# Reading a minibinder interface on a DUF4325 protein

The starting design was an 83-residue minibinder that rested its second and third helices against a DUF4325 domain-containing protein from Bacilli. Every structure and binding effect described here was predicted by computation, not measured.

Target sequence: MQEISVRNAVKSNLATTPRQAMTLARQVQMLSQDKSEITINFAGITTITAVFANRLLEQLHELFGDEVWQYVKLDLASLSSHQRETIELVMTSRGRKLTEDEIGSEVD

Starting design: MKKEIRKLYKKFLKIMEEGAEIFDDEDLKEQVKEFKEMFEKKLNDEDDEESDEDILEAIRSAFMQFLSYMRRKHPKGFKEFLQ

Computed backbone of the complex, before any changes:
């Protein structure tokens, strides 16, 4: 299983612009050309915007097709509550639900 | 474009600070801090790879997410806040 760090990919603790999202999506594409499982990890990100999240999901879907969520996962455990909520809203608007593992919630 | 971005930032920041203060909400206050950090890093850093339009989209997105969060957490007060 492969993992890509958002902070390393965008070289910032801010994940806030469409250009950053395109950069990350391209790196995901390079690492998962064979559609092997890959996890996008948000550790070290202190700010995230809906425009970043929306463009990221749009680009991933465009690059990988309808089955993208079978092998691209998000690890959001390090994000704050409001940041995870922002991403959840973007995911829901695009027809994808976050899993418990992606949110990082523990039992109860 | 930088001057217009600064004007929009100041307008949004004023509204965000007022909302965070009125509702005394720690998550809103954290979002204000994040908004300030984003602006300072994007406009004061020497990295010119991001266009003014990308920066503007980020500022608008952060503001709209702040409002959406405030509406969800403080729905009754939110209506009065926007009056």
């Amino acid at each position: 299983m492969q993992e890509i760090s958002v902070r390393n990919a965008v070289k910032s603790n801010l994940a806030t612009t469409p250009r950053q999202a395109m950069t990350l999506a391209r790196q995901v594409q390079m690492l998962s050309q064979d559609k092997s499982e890959i996890t996008i990890n948000f550790a070290g990100i202190t700010t995230i915007t809906a425009v970043f999240a929306n463009r990221l999901l749009e680009q991933l879907h465009e690059l990988f097709g309808d089955e993208v969520w079978q092998y691209v996962k998000l690890d959001l455990a390090s994000l704050s509550s409001h940041q995870r909520e922002t991403i959840e809203l973007v995911m829901t608007s695009r027809g994808r639900k976050l899993t418990e593992d992606e949110i990082g919630s523990e039992v109860d | 474009m930088k001057k217009e971005i600064r004007k929009l930032y100041k307008k949004f920041l004023k509204i965000m600070e007022e909302g965070a203060e009125i509702f005394d909400d720690e998550d809103l206050k954290e979002q204000v801090k994040e908004f300030k950090e984003m602006f300072e890093k994007k406009l004061n850093d020497e990295d010119d790879e991001e266009s003014d339009e990308d920066i503007l989209e980020a500022i608008r997105s952060a503001f709209m997410q702040f409002l959406s969060y405030m509406r969800r957490k403080h729905p009754k007060g939110f209506k009065e806040f926007l009056q």

At one end of the interface, binder E37, M38 and K41 lay along the target loop carrying N13, L14 and T16, while binder E49, E50 and D54 gathered around target T17 and R19. In the middle, binder S61 hydrogen-bonded to the backbone of target A50 and V51, and binder Q65 touched target A50 and T86. At the other end, binder Q31, E34, Y69, R72 and K73 met the target helix bearing H82, Q83 and E85.

Each mutant was built on the running best, initially this design, and compared with it.

## 1. E50D

Binder E50, in the loop before helix 3, touched target T17 and hydrogen-bonded to it. With E50D, the binder's predicted hold on the target tightened greatly, and this mutant became the running best.

D50 kept the T17 contacts and formed a salt bridge with target R19, while binder D54 lost its own bridge to that arginine. Binder E49 also settled against R19, and binder K42 against target L14. Aspartate is one methylene shorter than glutamate, which probably placed its carboxylate where it could serve T17 and R19 together.

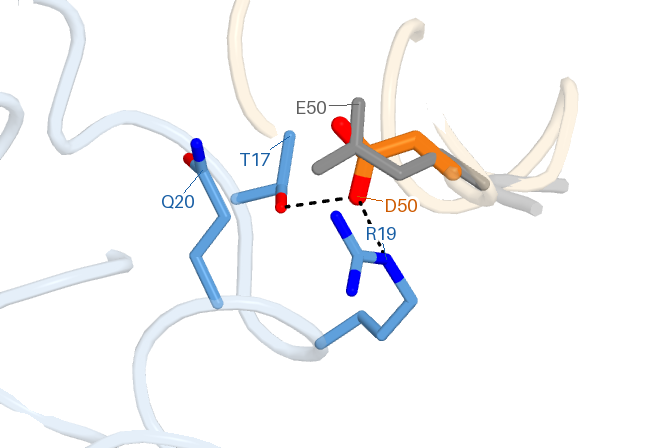
E50D beside target T17, R19 and Q20, with the old side chain in gray, the new one in orange and target residues in blue. Dashes in these pictures mark polar contacts in a single prediction; a bond that most other predictions lack is treated as absent in the text.

## 2. K41E and E57A

Binder K41 hydrogen-bonded to target N13 and leaned on L14, while binder E57 grazed target P18 and V51. The K41E/E57A mutant's predicted affinity was roughly maintained, and neither replacement was kept at this step.

E41 still touched L14 but hydrogen-bonded to target S12. A57 rested on P18, and binder D54 bonded to the backbone of target R19. Meanwhile, binder E37 lost its bond to N13, and binder M38 and K42 left L14. Gains on helix 3 may have balanced losses on helix 2.

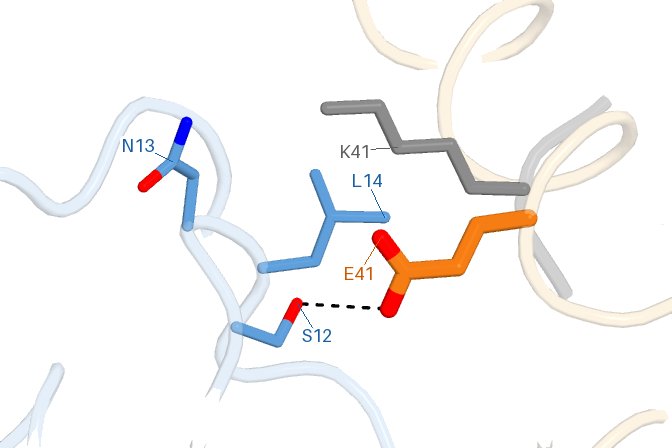
K41E with target S12, N13 and L14.

## 3. Q31M and K41E

Binder Q31 lay against target H82, and binder K41 against target N13 and L14. Once Q31M and K41E were introduced, the design was predicted to be a much weaker binder.

M31 still touched H82, but E41 had no lasting target contact. Binder E37 lost its bond to N13, and binder D54 came away from target T17. K41E had now appeared with different partners and different outcomes, so either Q31M was costly or E57A had masked a cost of K41E, or both.

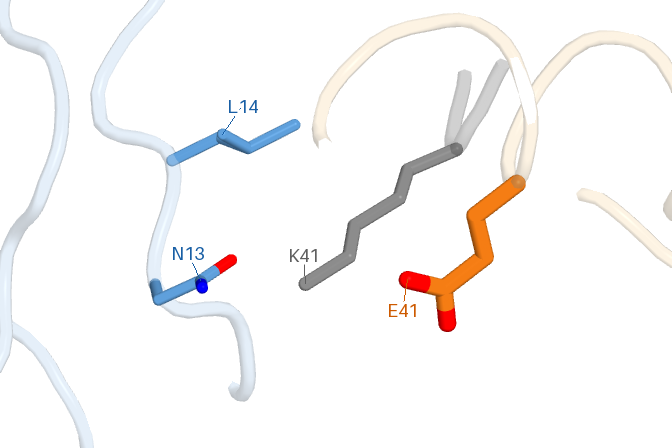
K41E with target N13 and L14.

## 4. E37I and K41Y

Consider E37I and K41Y, at binder positions that each hydrogen-bonded to target N13 and touched L14. Together they hurt predicted binding badly.

The mutant could not be placed reliably on the target, so its contacts were unknown. Isoleucine cannot hydrogen-bond through its side chain, and tyrosine is bulkier and stiffer than lysine. Either might have suited this loop poorly.

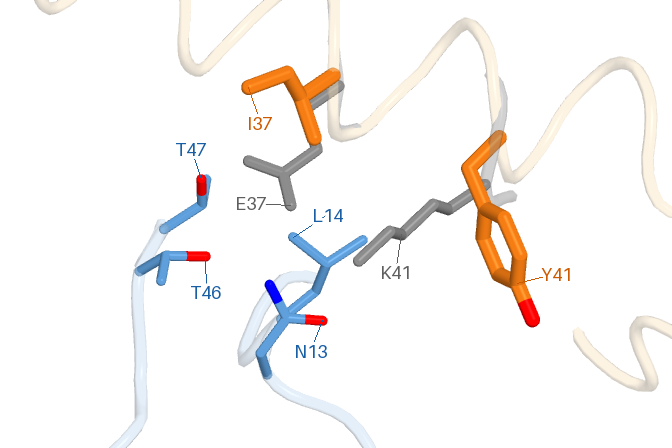
E37I and K41Y overlaid on the earlier design's pose, with target N13, L14, T46 and T47.

## 5. D50Q and S61L

Binder D50 engaged target T17 and R19, while binder S61 bonded to the backbone of target A50 and V51. With D50Q and S61L, the modelled hold on the target loosened sharply.

No dependable arrangement of the complex emerged. Glutamine lacks the charge for a salt bridge, and leucine puts bulk where a small hydroxyl had approached the backbone. Both were plausible causes, and this mutant could not separate them.

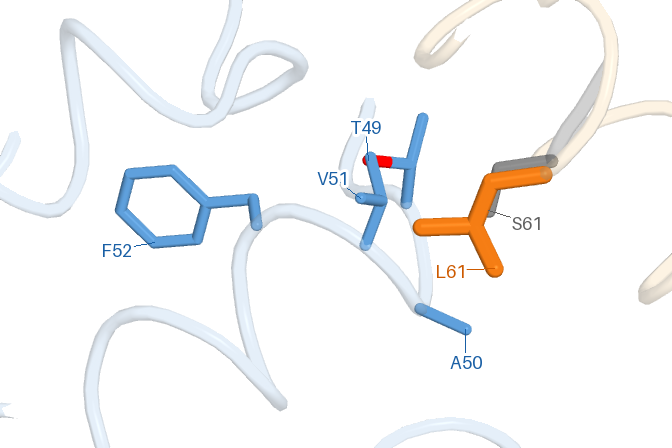
S61L overlaid on the earlier design's pose, with target T49, A50, V51 and F52.

## 6. Q65I

In the running best, binder Q65 hydrogen-bonded to the backbone of target I48 and A50 and touched T49, A50 and T86. The Q65I mutant's computed affinity decreased steeply.

Its position on the target was uncertain. Glutamine's amide can both donate and accept hydrogen bonds, so a branched hydrocarbon probably left the target backbone without a partner at the center of the interface.

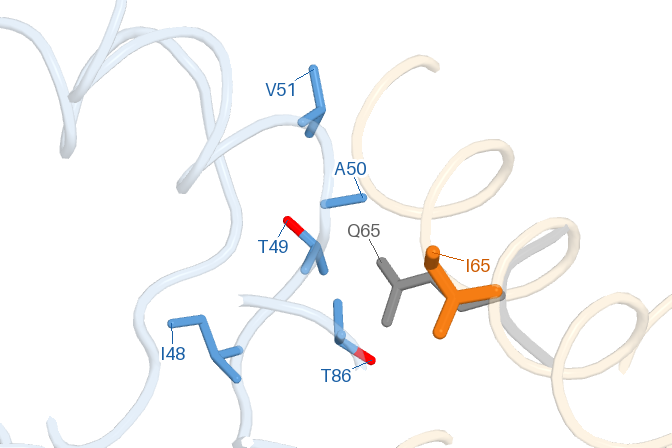
Q65I overlaid on the earlier design's pose, with target I48, T49, A50, V51 and T86.

## 7. M64E

Binder M64, on helix 3, made no consistent contact with the target. Once M64E was introduced, the design was predicted to bind neither more tightly nor more weakly, and the running best stood.

E64 also stayed clear of the target, although binder M38 lost contact with target L14. The position probably tolerated a charge because it lay outside the interface.

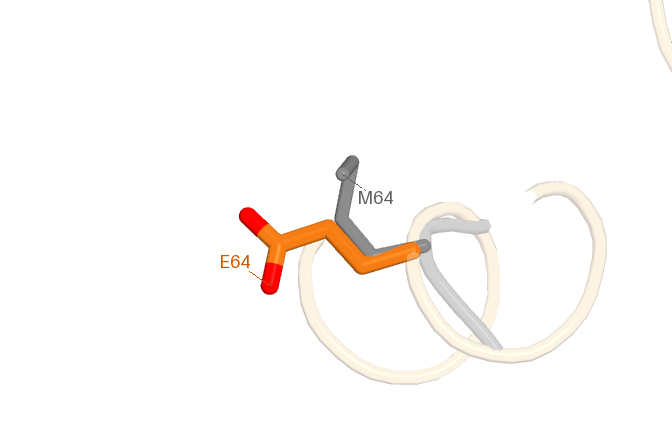
M64E, with no target residue near enough to be drawn.

## 8. Y69S

Next came Y69S, on binder helix 3, where the tyrosine rested against target H82. It hurt predicted binding.

S69 made no lasting contact with the target. Serine retains a hydroxyl but lacks the ring, suggesting that tyrosine's reach and broad surface were what mattered beside H82.

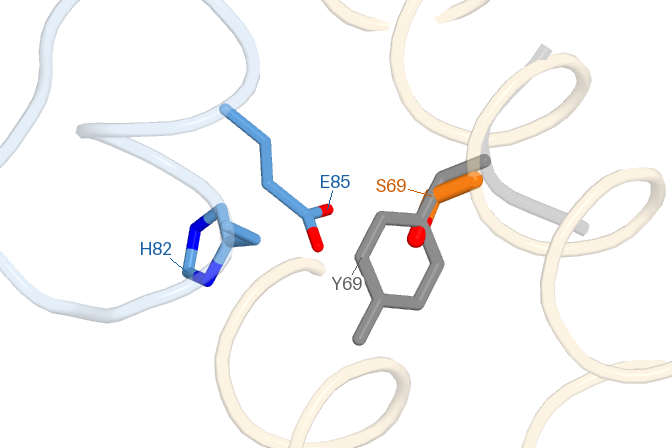
Y69S with target H82 and E85.

## 9. D50H and S61N

Binder D50 linked target T17 and R19, and binder S61 sat close against target A50 and V51. With D50H and S61N, the binder's expected hold loosened greatly.

The prediction gave no trustworthy view of the contacts. Histidine cannot supply a negative charge to R19, and asparagine, though polar, may have been too large for serine's place. Neither could be blamed individually.

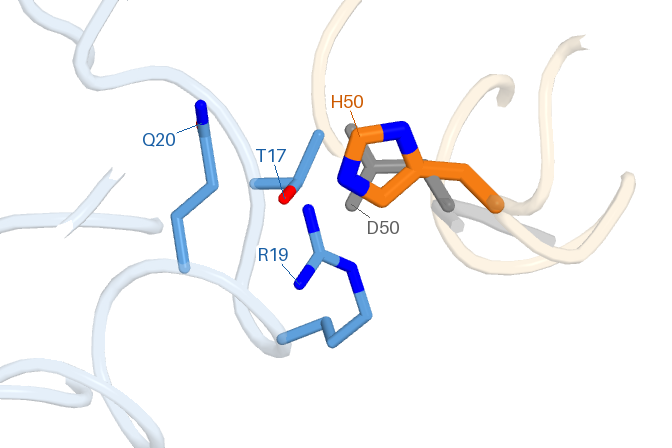
D50H overlaid on the earlier design's pose, with target T17, R19 and Q20.

## 10. R72E

Binder R72, on helix 3, lay against target E85 and formed a salt bridge with it. The R72E mutant's predicted affinity decreased by a wide margin.

How it sat was unresolved. Reversing the charge presumably exchanged attraction to E85 for repulsion.

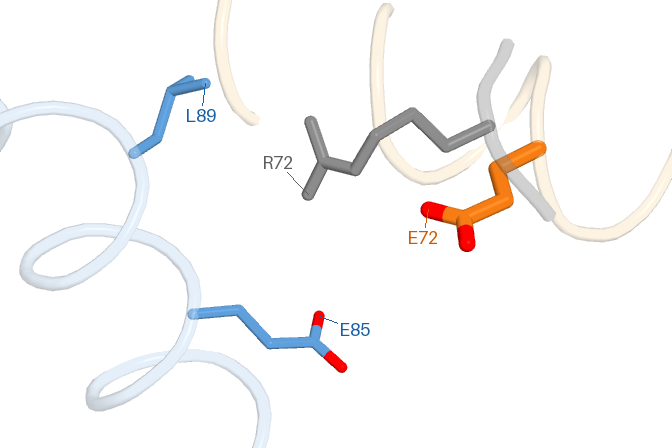
R72E with target E85 and L89.

## 11. K42S and R72Y

Binder K42 touched target L14 and sat near the similarly charged target R19, while binder R72 paired with target E85. Once K42S and R72Y were introduced, the design became a far weaker binder in the prediction.

S42 had no stable target contact, and Y72 only brushed E85. Binder E37 lost its bond to target N13, and binder M38 left L14. Any relief of repulsion near R19 was apparently outweighed by the lost salt bridge, the lost loop contacts, or both.

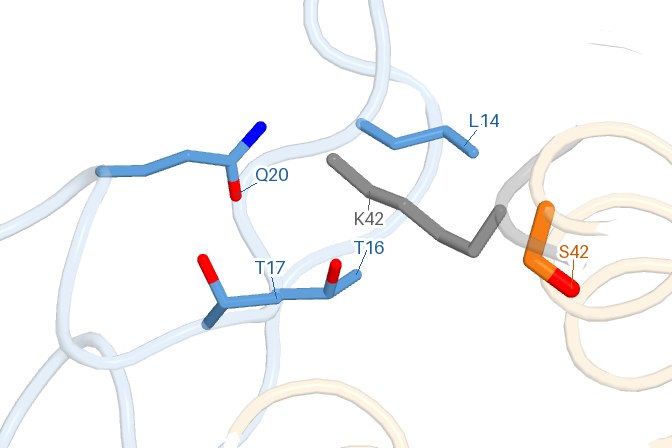
K42S with target L14, T16, T17 and Q20.

## 12. R72L

Take R72L, another replacement of the binder arginine that paired with target E85. It severely hurt computed binding.

No reliable placement was found. Leucine is uncharged, so repulsion could not explain every result at this position. The simpler inference was that glutamate, tyrosine and leucine all lacked the long, positive side chain that suited E85.

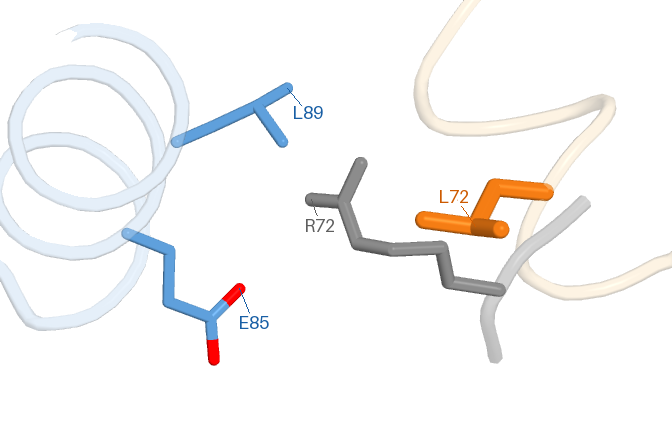
R72L with target E85 and L89.

## 13. A62L

Binder A62, on helix 3, only just reached target T49. With A62L, the predicted hold on the target was essentially unchanged, and the running best retained alanine.

L62 rested against target T47 and T49, and binder E57 gained contact with target V51. There was evidently room for a larger side chain, but the contacts did not explain why filling it brought no clear benefit.

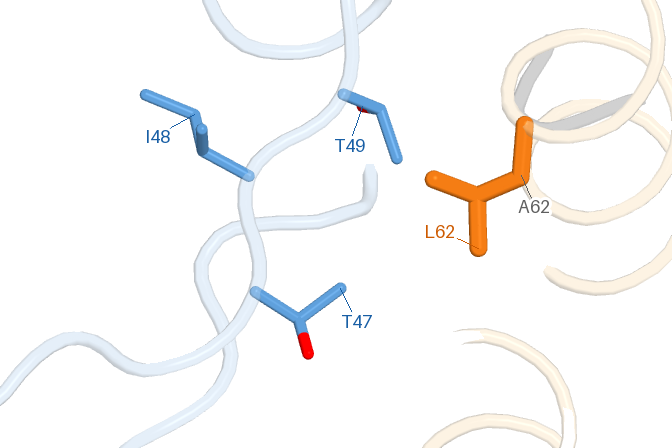
A62L with target T47, I48 and T49.

## 14. K41Y

Binder K41 offered its amine to target N13 while lying against L14. The K41Y mutant's modelled affinity decreased dramatically.

Its contacts could not be assigned with confidence. A rigid ring probably fitted this loop less well than flexible lysine or the glutamate tolerated in mutant 2. K41Y alone could therefore account for the loss in mutant 4, leaving the effect of E37I unknown.

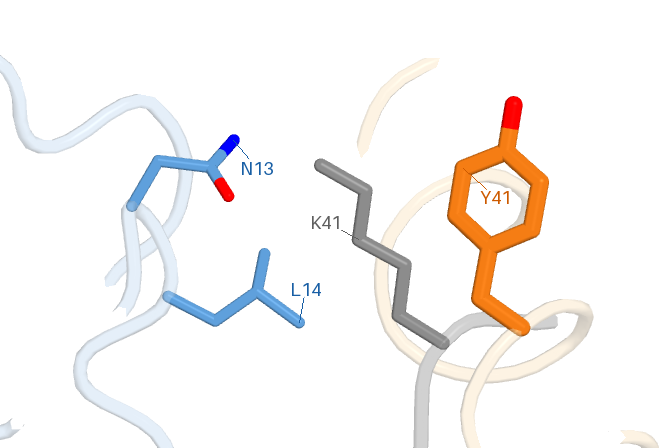
K41Y overlaid on the earlier design's pose, with target N13 and L14.

## 15. E49S and D50P

In the binder's loop, E49 touched target R19, and D50 engaged target T17 and R19. Once E49S and D50P were introduced, the design was expected to be a much weaker binder.

The bound geometry was uncertain. The pair removed neighboring negative charges beside R19, and proline's restricted backbone may also have reshaped the loop.

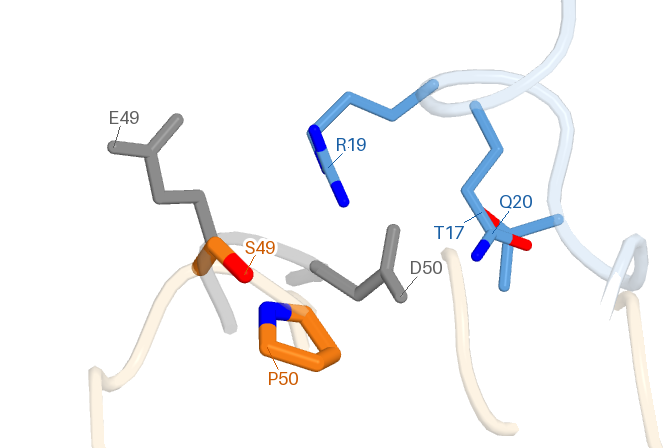
D50P and E49S overlaid on the earlier design's pose, with target T17, R19 and Q20.

## 16. D50N

Now consider D50N, at the binder aspartate that hydrogen-bonded to target T17 and paired with R19. It hurt predicted binding greatly.

Although no dependable complex emerged, the comparison was informative. Asparagine is nearly the same size as aspartate and can still hydrogen-bond, but it is neutral. Together with E50D, this suggested that the position needed both a negative charge and a short reach.

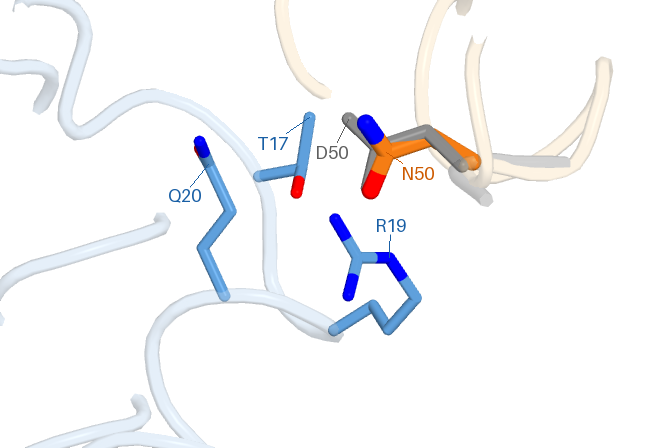
D50N overlaid on the earlier design's pose, with target T17, R19 and Q20.

## 17. E37T and E46P

Binder E37 bonded to target N13 and touched L14, whereas binder E46, in the loop, had no regular target contact. With E37T and E46P, the computed hold loosened drastically.

The mutant's placement was unclear. Threonine is shorter than glutamate and less favorable in helices, while proline might have distorted the loop leading to binder D50. Their effects could not be separated.

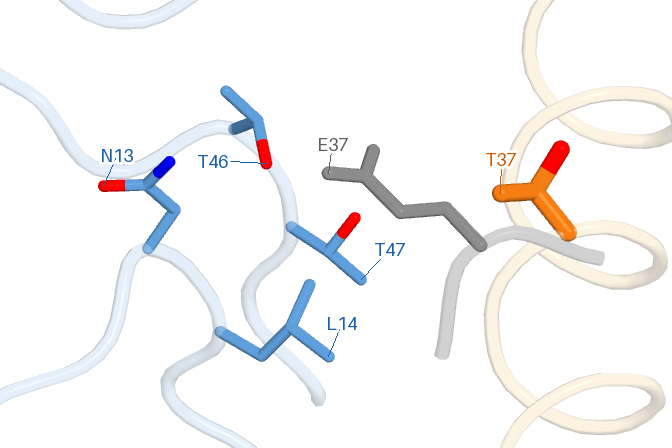
E37T with target N13, L14, T46 and T47.

## 18. E57A and A62L

On binder helix 3, E57 skimmed target P18 and V51, and A62 skimmed target T49. The E57A/A62L mutant's predicted affinity increased, and it became the running best.

A57 rested on P18, and L62 on target T47 and T49. Binder D54 gained a hydrogen bond to the backbone of target R19, while binder E37 lost its bond to target N13. Trimming one side chain and enlarging another may have seated the helix more snugly. A62L alone had changed little and E57A was never tested alone, so the gain could be credited only to the pair.

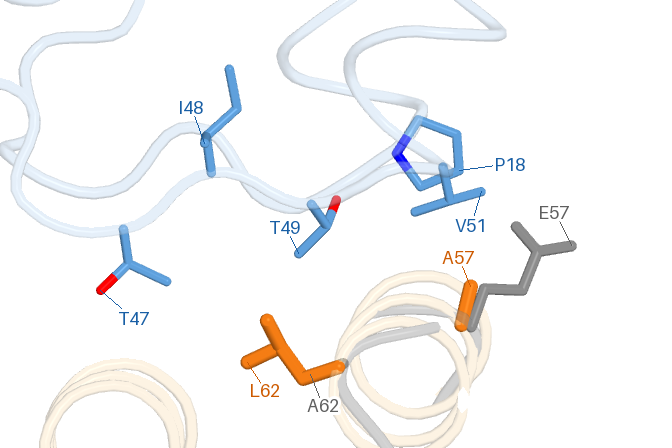
A62L and E57A with target P18, T47, I48, T49 and V51.

## The final design

The overall best was mutant 18, which carried E50D, E57A and A62L. It had a confidently modelled interface and was predicted to bind far better than the starting design.

Final sequence: MKKEIRKLYKKFLKIMEEGAEIFDDEDLKEQVKEFKEMFEKKLNDEDDEDSDEDILAAIRSLFMQFLSYMRRKHPKGFKEFLQ

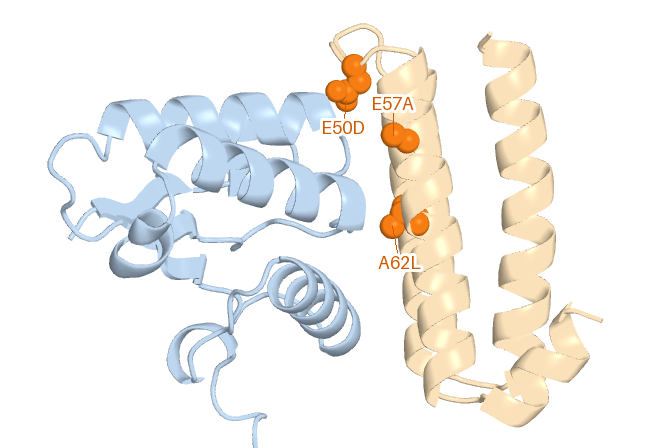
The whole final complex, with the target in pale blue, the binder in pale orange and the side chains that differ from the start as orange spheres.

## What this target wants from a binder

The predictions favored complementary charges at both ends of the interface: a short, acidic side chain at binder position 50 for target T17 and R19, and arginine at position 72 for target E85. Binder E49 and K73 added salt bridges to R19 and E85, respectively, in the final design.

Between those ends, they favored binder Q65 for hydrogen bonding to the target backbone and the ring of binder Y69 against target H82. Small, polar S61 on the binder also bonded to backbone, though it was only ever replaced alongside D50. Nonpolar contact helped as a combination, with binder A57 against target P18 and binder L62 against target T47 and T49. Binder E34 retained its bonds to target H82 and Q83, but its importance went untested.

The predictions argued against neutralizing binder position 50, removing the positive charge at 72, putting isoleucine at 65, shrinking 69 to serine, or exchanging flexible lysine at 41 for tyrosine. Overall, they favored keeping the charge pairs and backbone hydrogen bonds intact while adjusting side-chain size around them.